Sequence edits to a minibinder against a PaaX family protein

The target is a PaaX family transcriptional regulator C-terminal domain-containing protein from Micrococcaceae.

Target sequence: MRPKVAQWWDLTALDEQFGDFLSLYGGAVQQWSALVGENPGDALAASTPELRREAFRYYIPMLTLWRRFPYRDPSLPLEYLPEGWKGPAARNAFLSTHRLIAPLAAAHAHELIHSGARLAAP

Starting binder sequence: QTFEEILKEMDEFRKMLEPILKVLEASGDPDNKELIEAIKDFLKADKAMKAMLESAEEEEKRRASSD

Predicted starting complex, target first:
């Protein structure tokens, strides 16, 4: 069991990648809350087109990095995890930021699709 | 908000990116170049992860069948 787990999931390298995510996005919800408040519904309702565009541009690289985590196997017994395992912290940073800005990003995505023919016109 | 709802939201967002990429490329607006590349990078990473997961599943099946 241990050799197979170590072979498929280099847990030290995975934890370093969680650390890299936290380095980039660990403060993301605080930064976005300062711009749009803490309530996603209020943030969306009060958002400007510029804020929705910036959320969209921010969200894509964050999803790209998050997509690289093998999230389907997070329930390993504690004895297999490195000391100071960063998985939960990285997940919390992602989920809290997602909850706040995903509606803004989605709204911008819908605007791009709806007004696609107009993007080329003055 | 449940984990399943978040996965559904991410999947719906991902599905919008293909038509958005077509819209942005058709515009020919050079101001969209960096955004186009970010979208392409996301779609490439998503495709690579799906391929890796499919390969892992096929390897599991081979090992189970060889017993």
């Amino acid at each position: 069991m241990r050799p197979k787990v170590a072979q498929w999931w280099d847990l030290t390298a995975l934890d370093e990648q969680f650390g890299d995510f936290l380095s980039l996005y660990g403060g993301a919800v605080q930064q976005w809350s300062a711009l749009v408040g803490e309530n996603p519904g209020d943030a969306l309702a009060a958002s400007t087109p510029e804020l929705r565009r910036e959320a969209f541009r921010y969200y894509i690289p964050m999803l790209t990095l998050w997509r690289r985590f093998p999230y389907r196997d997070p329930s390993l017994p504690l004895e297999y995890l490195p000391e100071g395992w960063k998985g939960p912290a990285a997940r919390n940073a992602f989920l809290s930021t997602h909850r706040l800005i995903a509606p803004l990003a989605a709204a911008h995505a819908h605007e791009l699709i709806h007004s696609g023919a107009r993007l080329a016109a003055p | 908000q449940t984990f399943e709802e978040i996965l559904k939201e991410m999947d719906e967002f991902r599905k919008m990116l293909e038509p958005i990429l077509k819209v942005l490329e058709a515009s020919g607006d050079p101001d969209n170049k960096e955004l186009i590349e970010a979208i392409k990078d996301f779609l490439k990473a998503d495709k690579a992860m799906k391929a890796m997961l499919e390969s892992a599943e096929e390897e599991e099946k081979r090992r189970a069948s060889s017993d």

Nothing here is measured in the lab: the structures and the effect of every edit are computer predictions.

The first variant, M16E, replaces a binder methionine that lies against the target's Ala106, Ala109, His110 and Ile113. Relative to the starting design, the initial baseline, this is a large predicted loss. Glu16 hydrogen-bonds to His110 but gives up the other three partners, and the binder's Phe13 and Ile20 also lose some packing. A charged side chain probably suits this mostly nonpolar patch poorly.

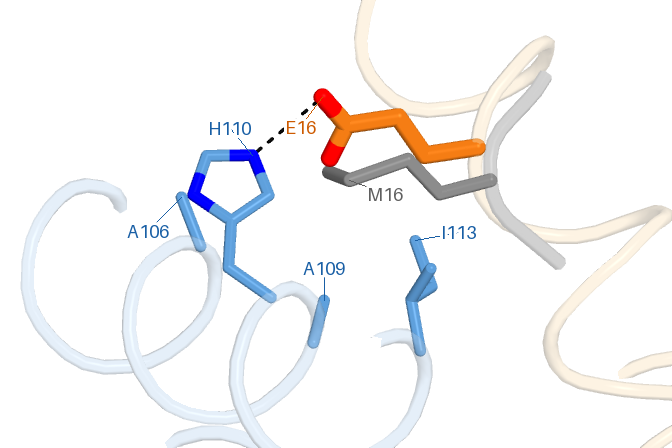
M16E beside Ala106, Ala109, His110 and Ile113, with the old side chain gray, the new one orange and target residues blue. Each close-up shows one of several predicted models, with close polar atoms joined by dashes; the text counts only contacts that most of the models share.

In E9G/F13M/L35I, the binder's original Glu9 hydrogen-bonds to target His98, Phe13 sits among target Phe56, Tyr59, Ile60, Leu63, Ala105 and Ala106, and Leu35 touches Phe56. The combination is predicted to be harmless, and the baseline stays. Gly9 loses the hydrogen bond, Met13 keeps every partner except Phe56, and Ile35 adds target Arg57 and Ile60. These changes may be individually minor or may offset one another.

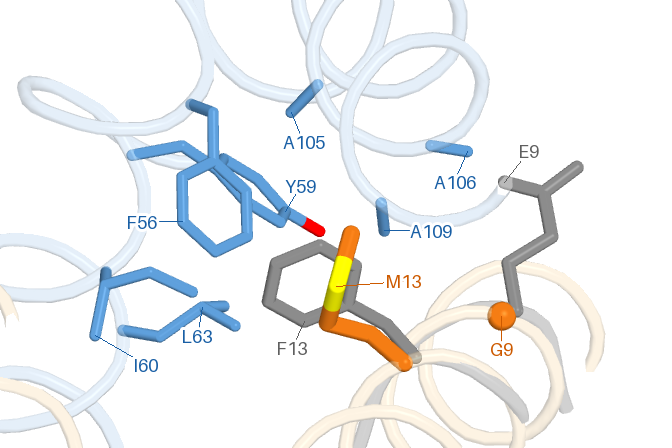
F13M and E9G, with target Phe56, Tyr59, Ile60, Leu63, Ala105 and Ala106.

A56S adds a hydroxyl to the binder's Ala56, which rests on target Trp8. The prediction is essentially unchanged, and the edit is not kept. Ser56 has no stable partner, suggesting that the Trp8 contact contributes little.

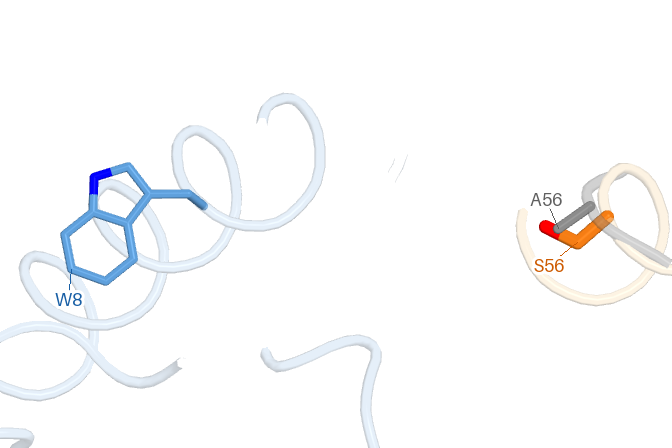
A56S near target Trp8.

L17I alters a binder leucine that contacts target Phe56 and Ile60. The variant is expected to be a much weaker binder. Ile17 retains both partners, while elsewhere binder Met16 loses target Ile113 and binder Met10 gains target Arg67. The contacts do not explain so large an effect, though branching nearer the backbone may fit this site or the helix less well.

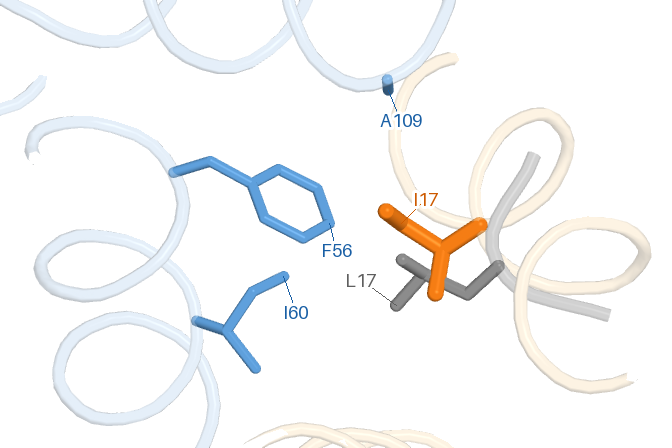
L17I with target Phe56, Ile60 and Ala109.

A56G strips from binder Ala56 the methyl group that meets target Trp8. This is predicted to be harmless, leaving the baseline in place. Like serine, glycine loses the contact, which again appears dispensable.

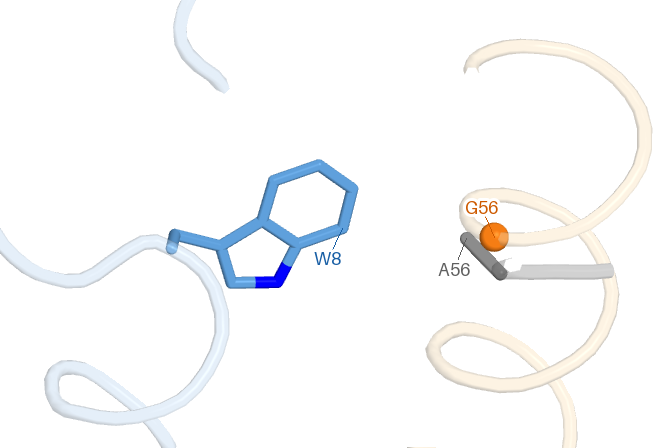
A56G near target Trp8.

I6F/L35V/A45Y changes binder Ile6, which lies on target Leu95 and His98; Leu35, on target Phe56; and Ala45, which only grazes target Thr64, Arg67 and Arg68. A large predicted loss follows. Phe6 adds target Phe94, Val35 adds Arg57 and Ile60, and Tyr45 leans on Arg68. Other contacts are reshuffled, with binder Met16, Leu17 and Ile20 each losing a partner. The bulky rings may displace the helices, but no single edit can be blamed.

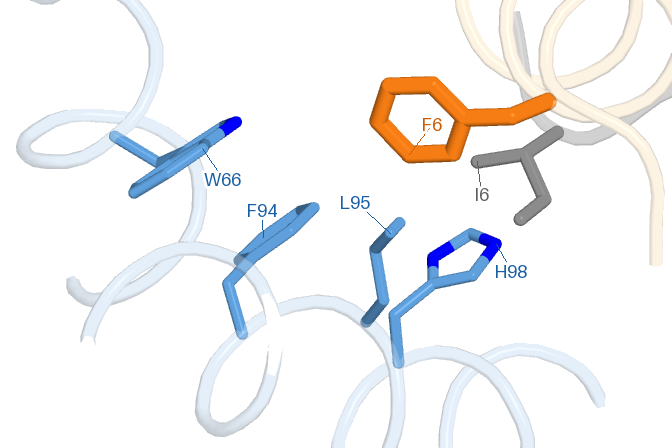
I6F among target Trp66, Phe94, Leu95 and His98.

L7V shortens a binder leucine that just brushes target Tyr71. It brings no appreciable predicted change and is set aside. Val7 makes no lasting contact, so the leucine probably adds little.

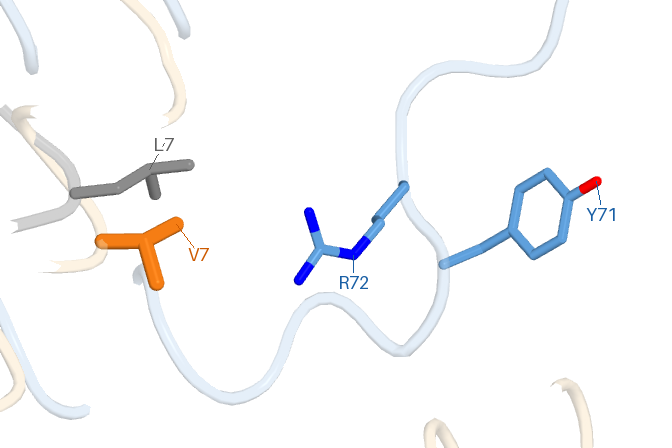
L7V near target Tyr71 and Arg72.

D46H replaces a binder aspartate that lies against target Arg67 and forms a salt bridge with it. The edit is a predicted gain and enters the baseline. His46 makes only glancing contact with Arg67, so the contacts offer no clear explanation. One possibility is that the salt bridge does not repay the cost of partly shielding the aspartate from water.

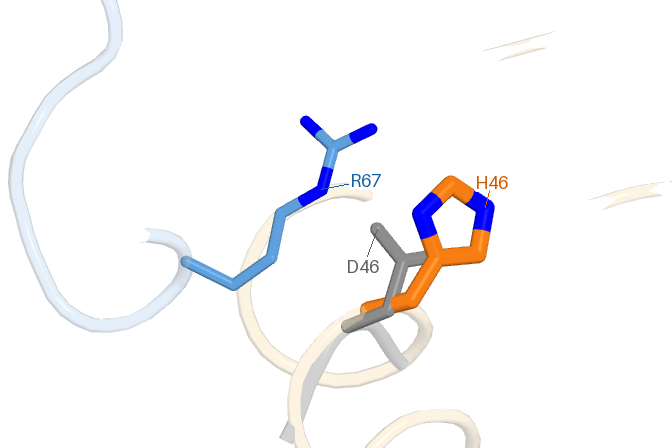
D46H beside target Arg67.

I20F/D41S/F42T involves three binder residues: Ile20, nestled among target Phe56, Ala109, Leu112 and Ile113; Asp41, at the edge of target Thr64; and Phe42, covering target Leu63, Thr64 and Arg67. Together the edits are predicted to be very harmful. The variant cannot be placed reliably on the target, so its contacts are unknown. Crowding at position 20 and lost aromatic packing at 42 are both plausible causes.

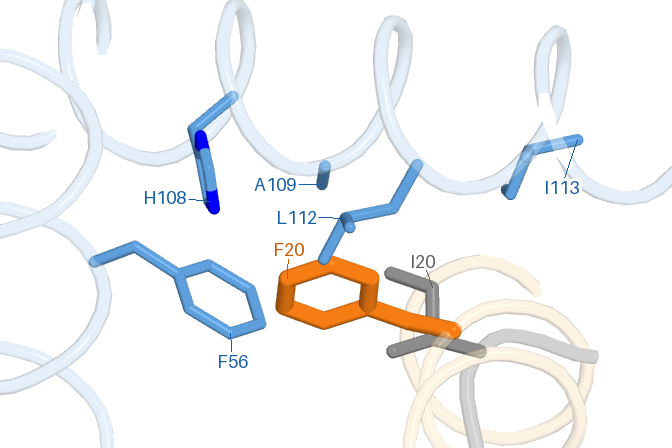
I20F, overlaid on the baseline's pose, with target Phe56, Ala109, Leu112 and Ile113.

In L7E/E9L/E59T, the binder's original Glu9 hydrogen-bonds to target His98, while Leu7 and Glu59 have no consistent target partner. The result is a large predicted loss. Leu9 rests on His98 without the hydrogen bond, Thr59 remains unengaged, and salt bridges appear from Glu7 to target Arg67 and from binder Asp41 to target Arg68. The lost hydrogen bond is an unconvincing explanation, since the Gly9 variant tolerates its absence, and the cause remains unclear.

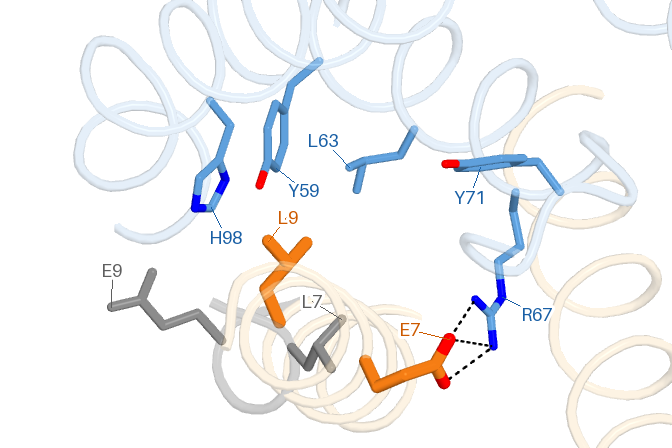
E9L and L7E, with target Tyr59, Leu63, Arg67, Tyr71 and His98.

M10D exchanges a binder methionine that contacts target Leu63 and Phe94. A much weaker binder is expected. Asp10 reaches only Leu63, and probably leaves a gap while placing a charge against a hydrophobic surface.

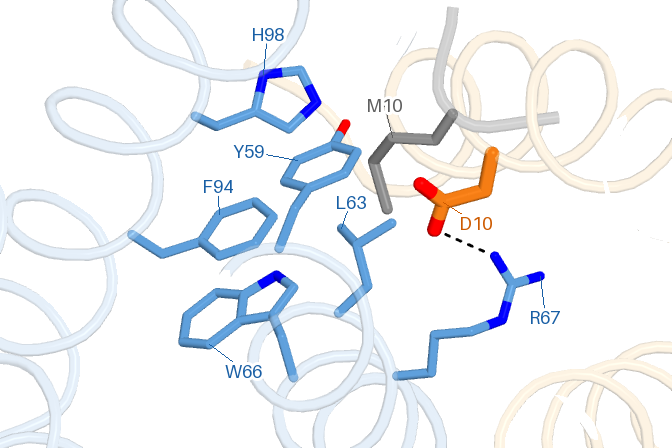
M10D among target Tyr59, Leu63, Trp66, Arg67, Phe94 and His98.

F13M/I39V/D41S changes binder Phe13, now surrounded by target Phe56, Tyr59, Ile60, Leu63, Ala105, Ala106 and Ala109, along with Ile39, which skims target Phe56 and Ile60, and Asp41, which skims Thr64. The set is predicted to be strongly harmful. Met13 loses Phe56, Ala105 and Ala109, Val39 loses Phe56, and Ser41 still grazes Thr64. Because F13M is tolerated in an earlier combination, the loss may reflect two side chains withdrawing from Phe56 at once, although an effect of D41S cannot be excluded.

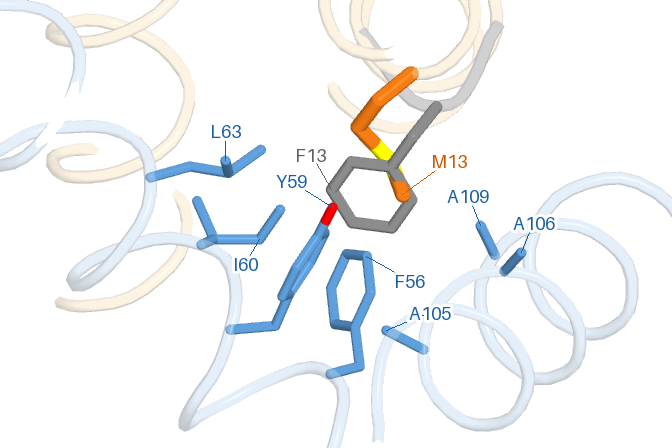
F13M with target Phe56, Tyr59, Ile60, Leu63, Ala105, Ala106 and Ala109.

L17K/F42Y/A45S replaces binder Leu17, on target Phe56 and Ile60; Phe42, on target Leu63, Thr64 and Arg67; and Ala45, which lightly touches the last two. This is a large predicted loss, and no dependable binding arrangement emerges. Burying a lysine at a position sensitive even to isoleucine is a likely cause, but the two added hydroxyls may contribute.

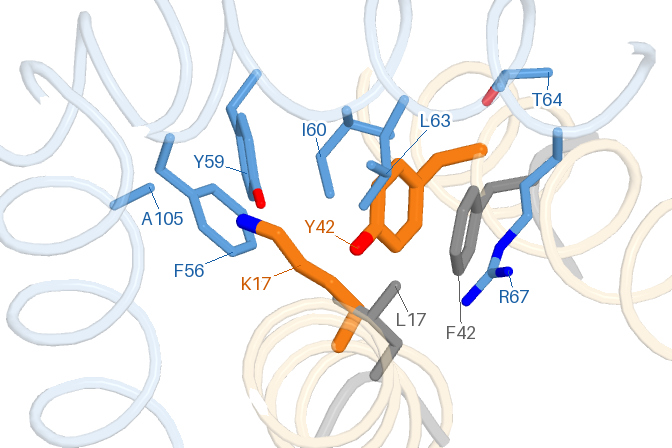
F42Y and L17K, overlaid on the baseline's pose, with target Phe56, Ile60, Leu63, Thr64 and Arg67.

L7D/M16L/M49F alters binder Leu7, which has no regular partner; Met16, on target Ala106, Ala109, His110 and Ile113; and Met49, on target Arg67. The variant is expected to be a stronger binder and becomes the baseline. Asp7 forms a salt bridge with Arg67, Leu16 preserves all four contacts, and Phe49 spans Arg67 and target Tyr71. An aromatic ring can lie well against both arginine and tyrosine, which may help, but the edits are not tested separately. Glu7 makes the same salt bridge in a variant that fares badly, so that bridge is no guarantee of a gain.

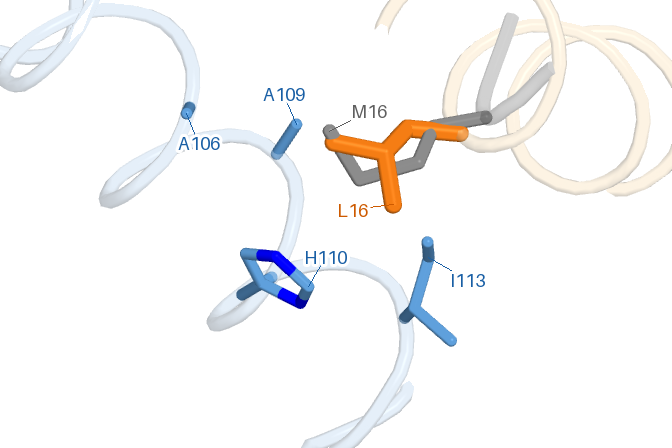
M16L with target Ala106, Ala109, His110 and Ile113.

I6V trims binder Ile6, which now contacts target Phe94 and Leu95. The edit is predicted to be harmless but is not adopted. Val6 keeps only Phe94, and binder Phe13 regains target Ala106. This site seems to tolerate a slightly smaller nonpolar group.

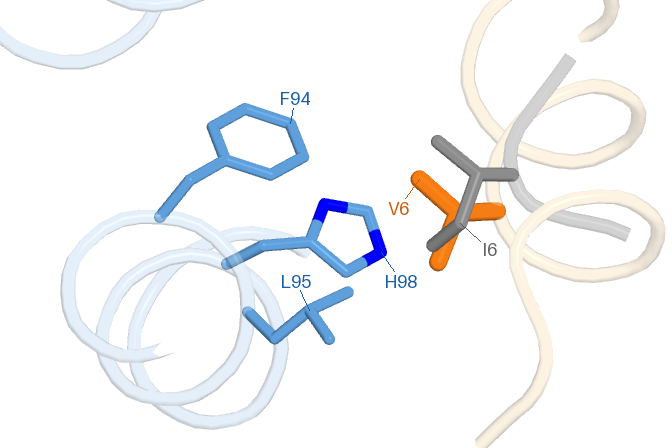
I6V near target Phe94, Leu95 and His98.

D29N/N32D/L53M changes binder Asp29 and Asn32, neither with a stable target partner, and Leu53, which rests on target Tyr71. There is no clear predicted gain or loss, and the baseline stands. Asn29 stays out of contact, Asp32 only brushes target Arg57, and Met53 keeps Tyr71, so the interface is probably little altered.

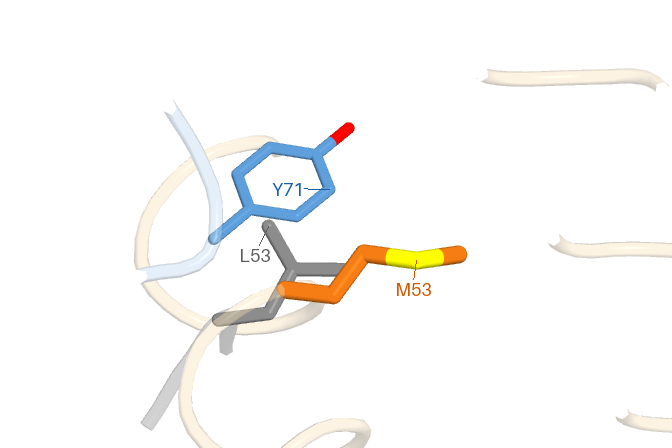
L53M beside target Tyr71.

The best design overall carries L7D/M16L/D46H/M49F, a large predicted gain over the start. Its interface is modelled with confidence, and here binder His46 both lies against target Arg67 and hydrogen-bonds to it.

Final binder sequence: QTFEEIDKEMDEFRKLLEPILKVLEASGDPDNKELIEAIKDFLKAHKAFKAMLESAEEEEKRRASSD

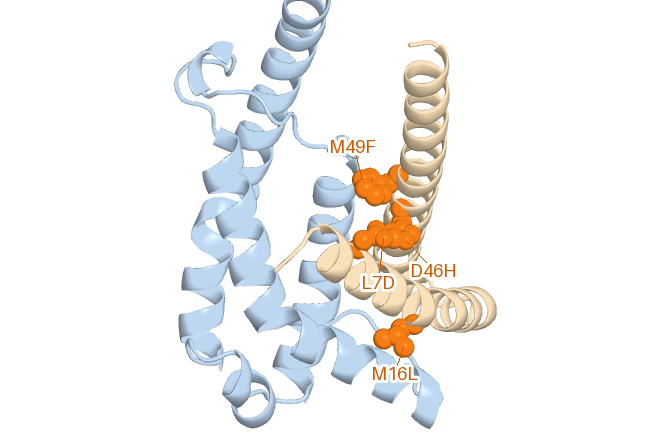
The final complex, with the target pale blue, the binder pale orange and side chains that differ from the start as orange spheres.

The predictions favor a nonpolar face along the binder's first helix: methionine at 10 against target Leu63, phenylalanine at 13 and leucine at 17 against target Phe56 and Ile60, leucine or methionine at 16 against target Ala109 and Ile113, and isoleucine at 20 beside it. On the second helix, Phe42 covers target Leu63 and Thr64. The case for Phe13, Ile20 and Phe42 rests on combined edits, and methionine at 13 is tolerated in one setting. Around target Arg67 and Tyr71, the predictions prefer histidine to aspartate at binder position 46, and favor Asp7 and Phe49 as part of a set with Leu16.

The predictions argue against acidic residues at binder positions 10 and 16, isoleucine at 17, and probably lysine at 17 or thinner packing around target Phe56. Binder positions 29, 32, 53 and 56 accept the small changes tried. Overall, a close nonpolar fit appears to matter more to this target than extra hydrogen bonds or salt bridges.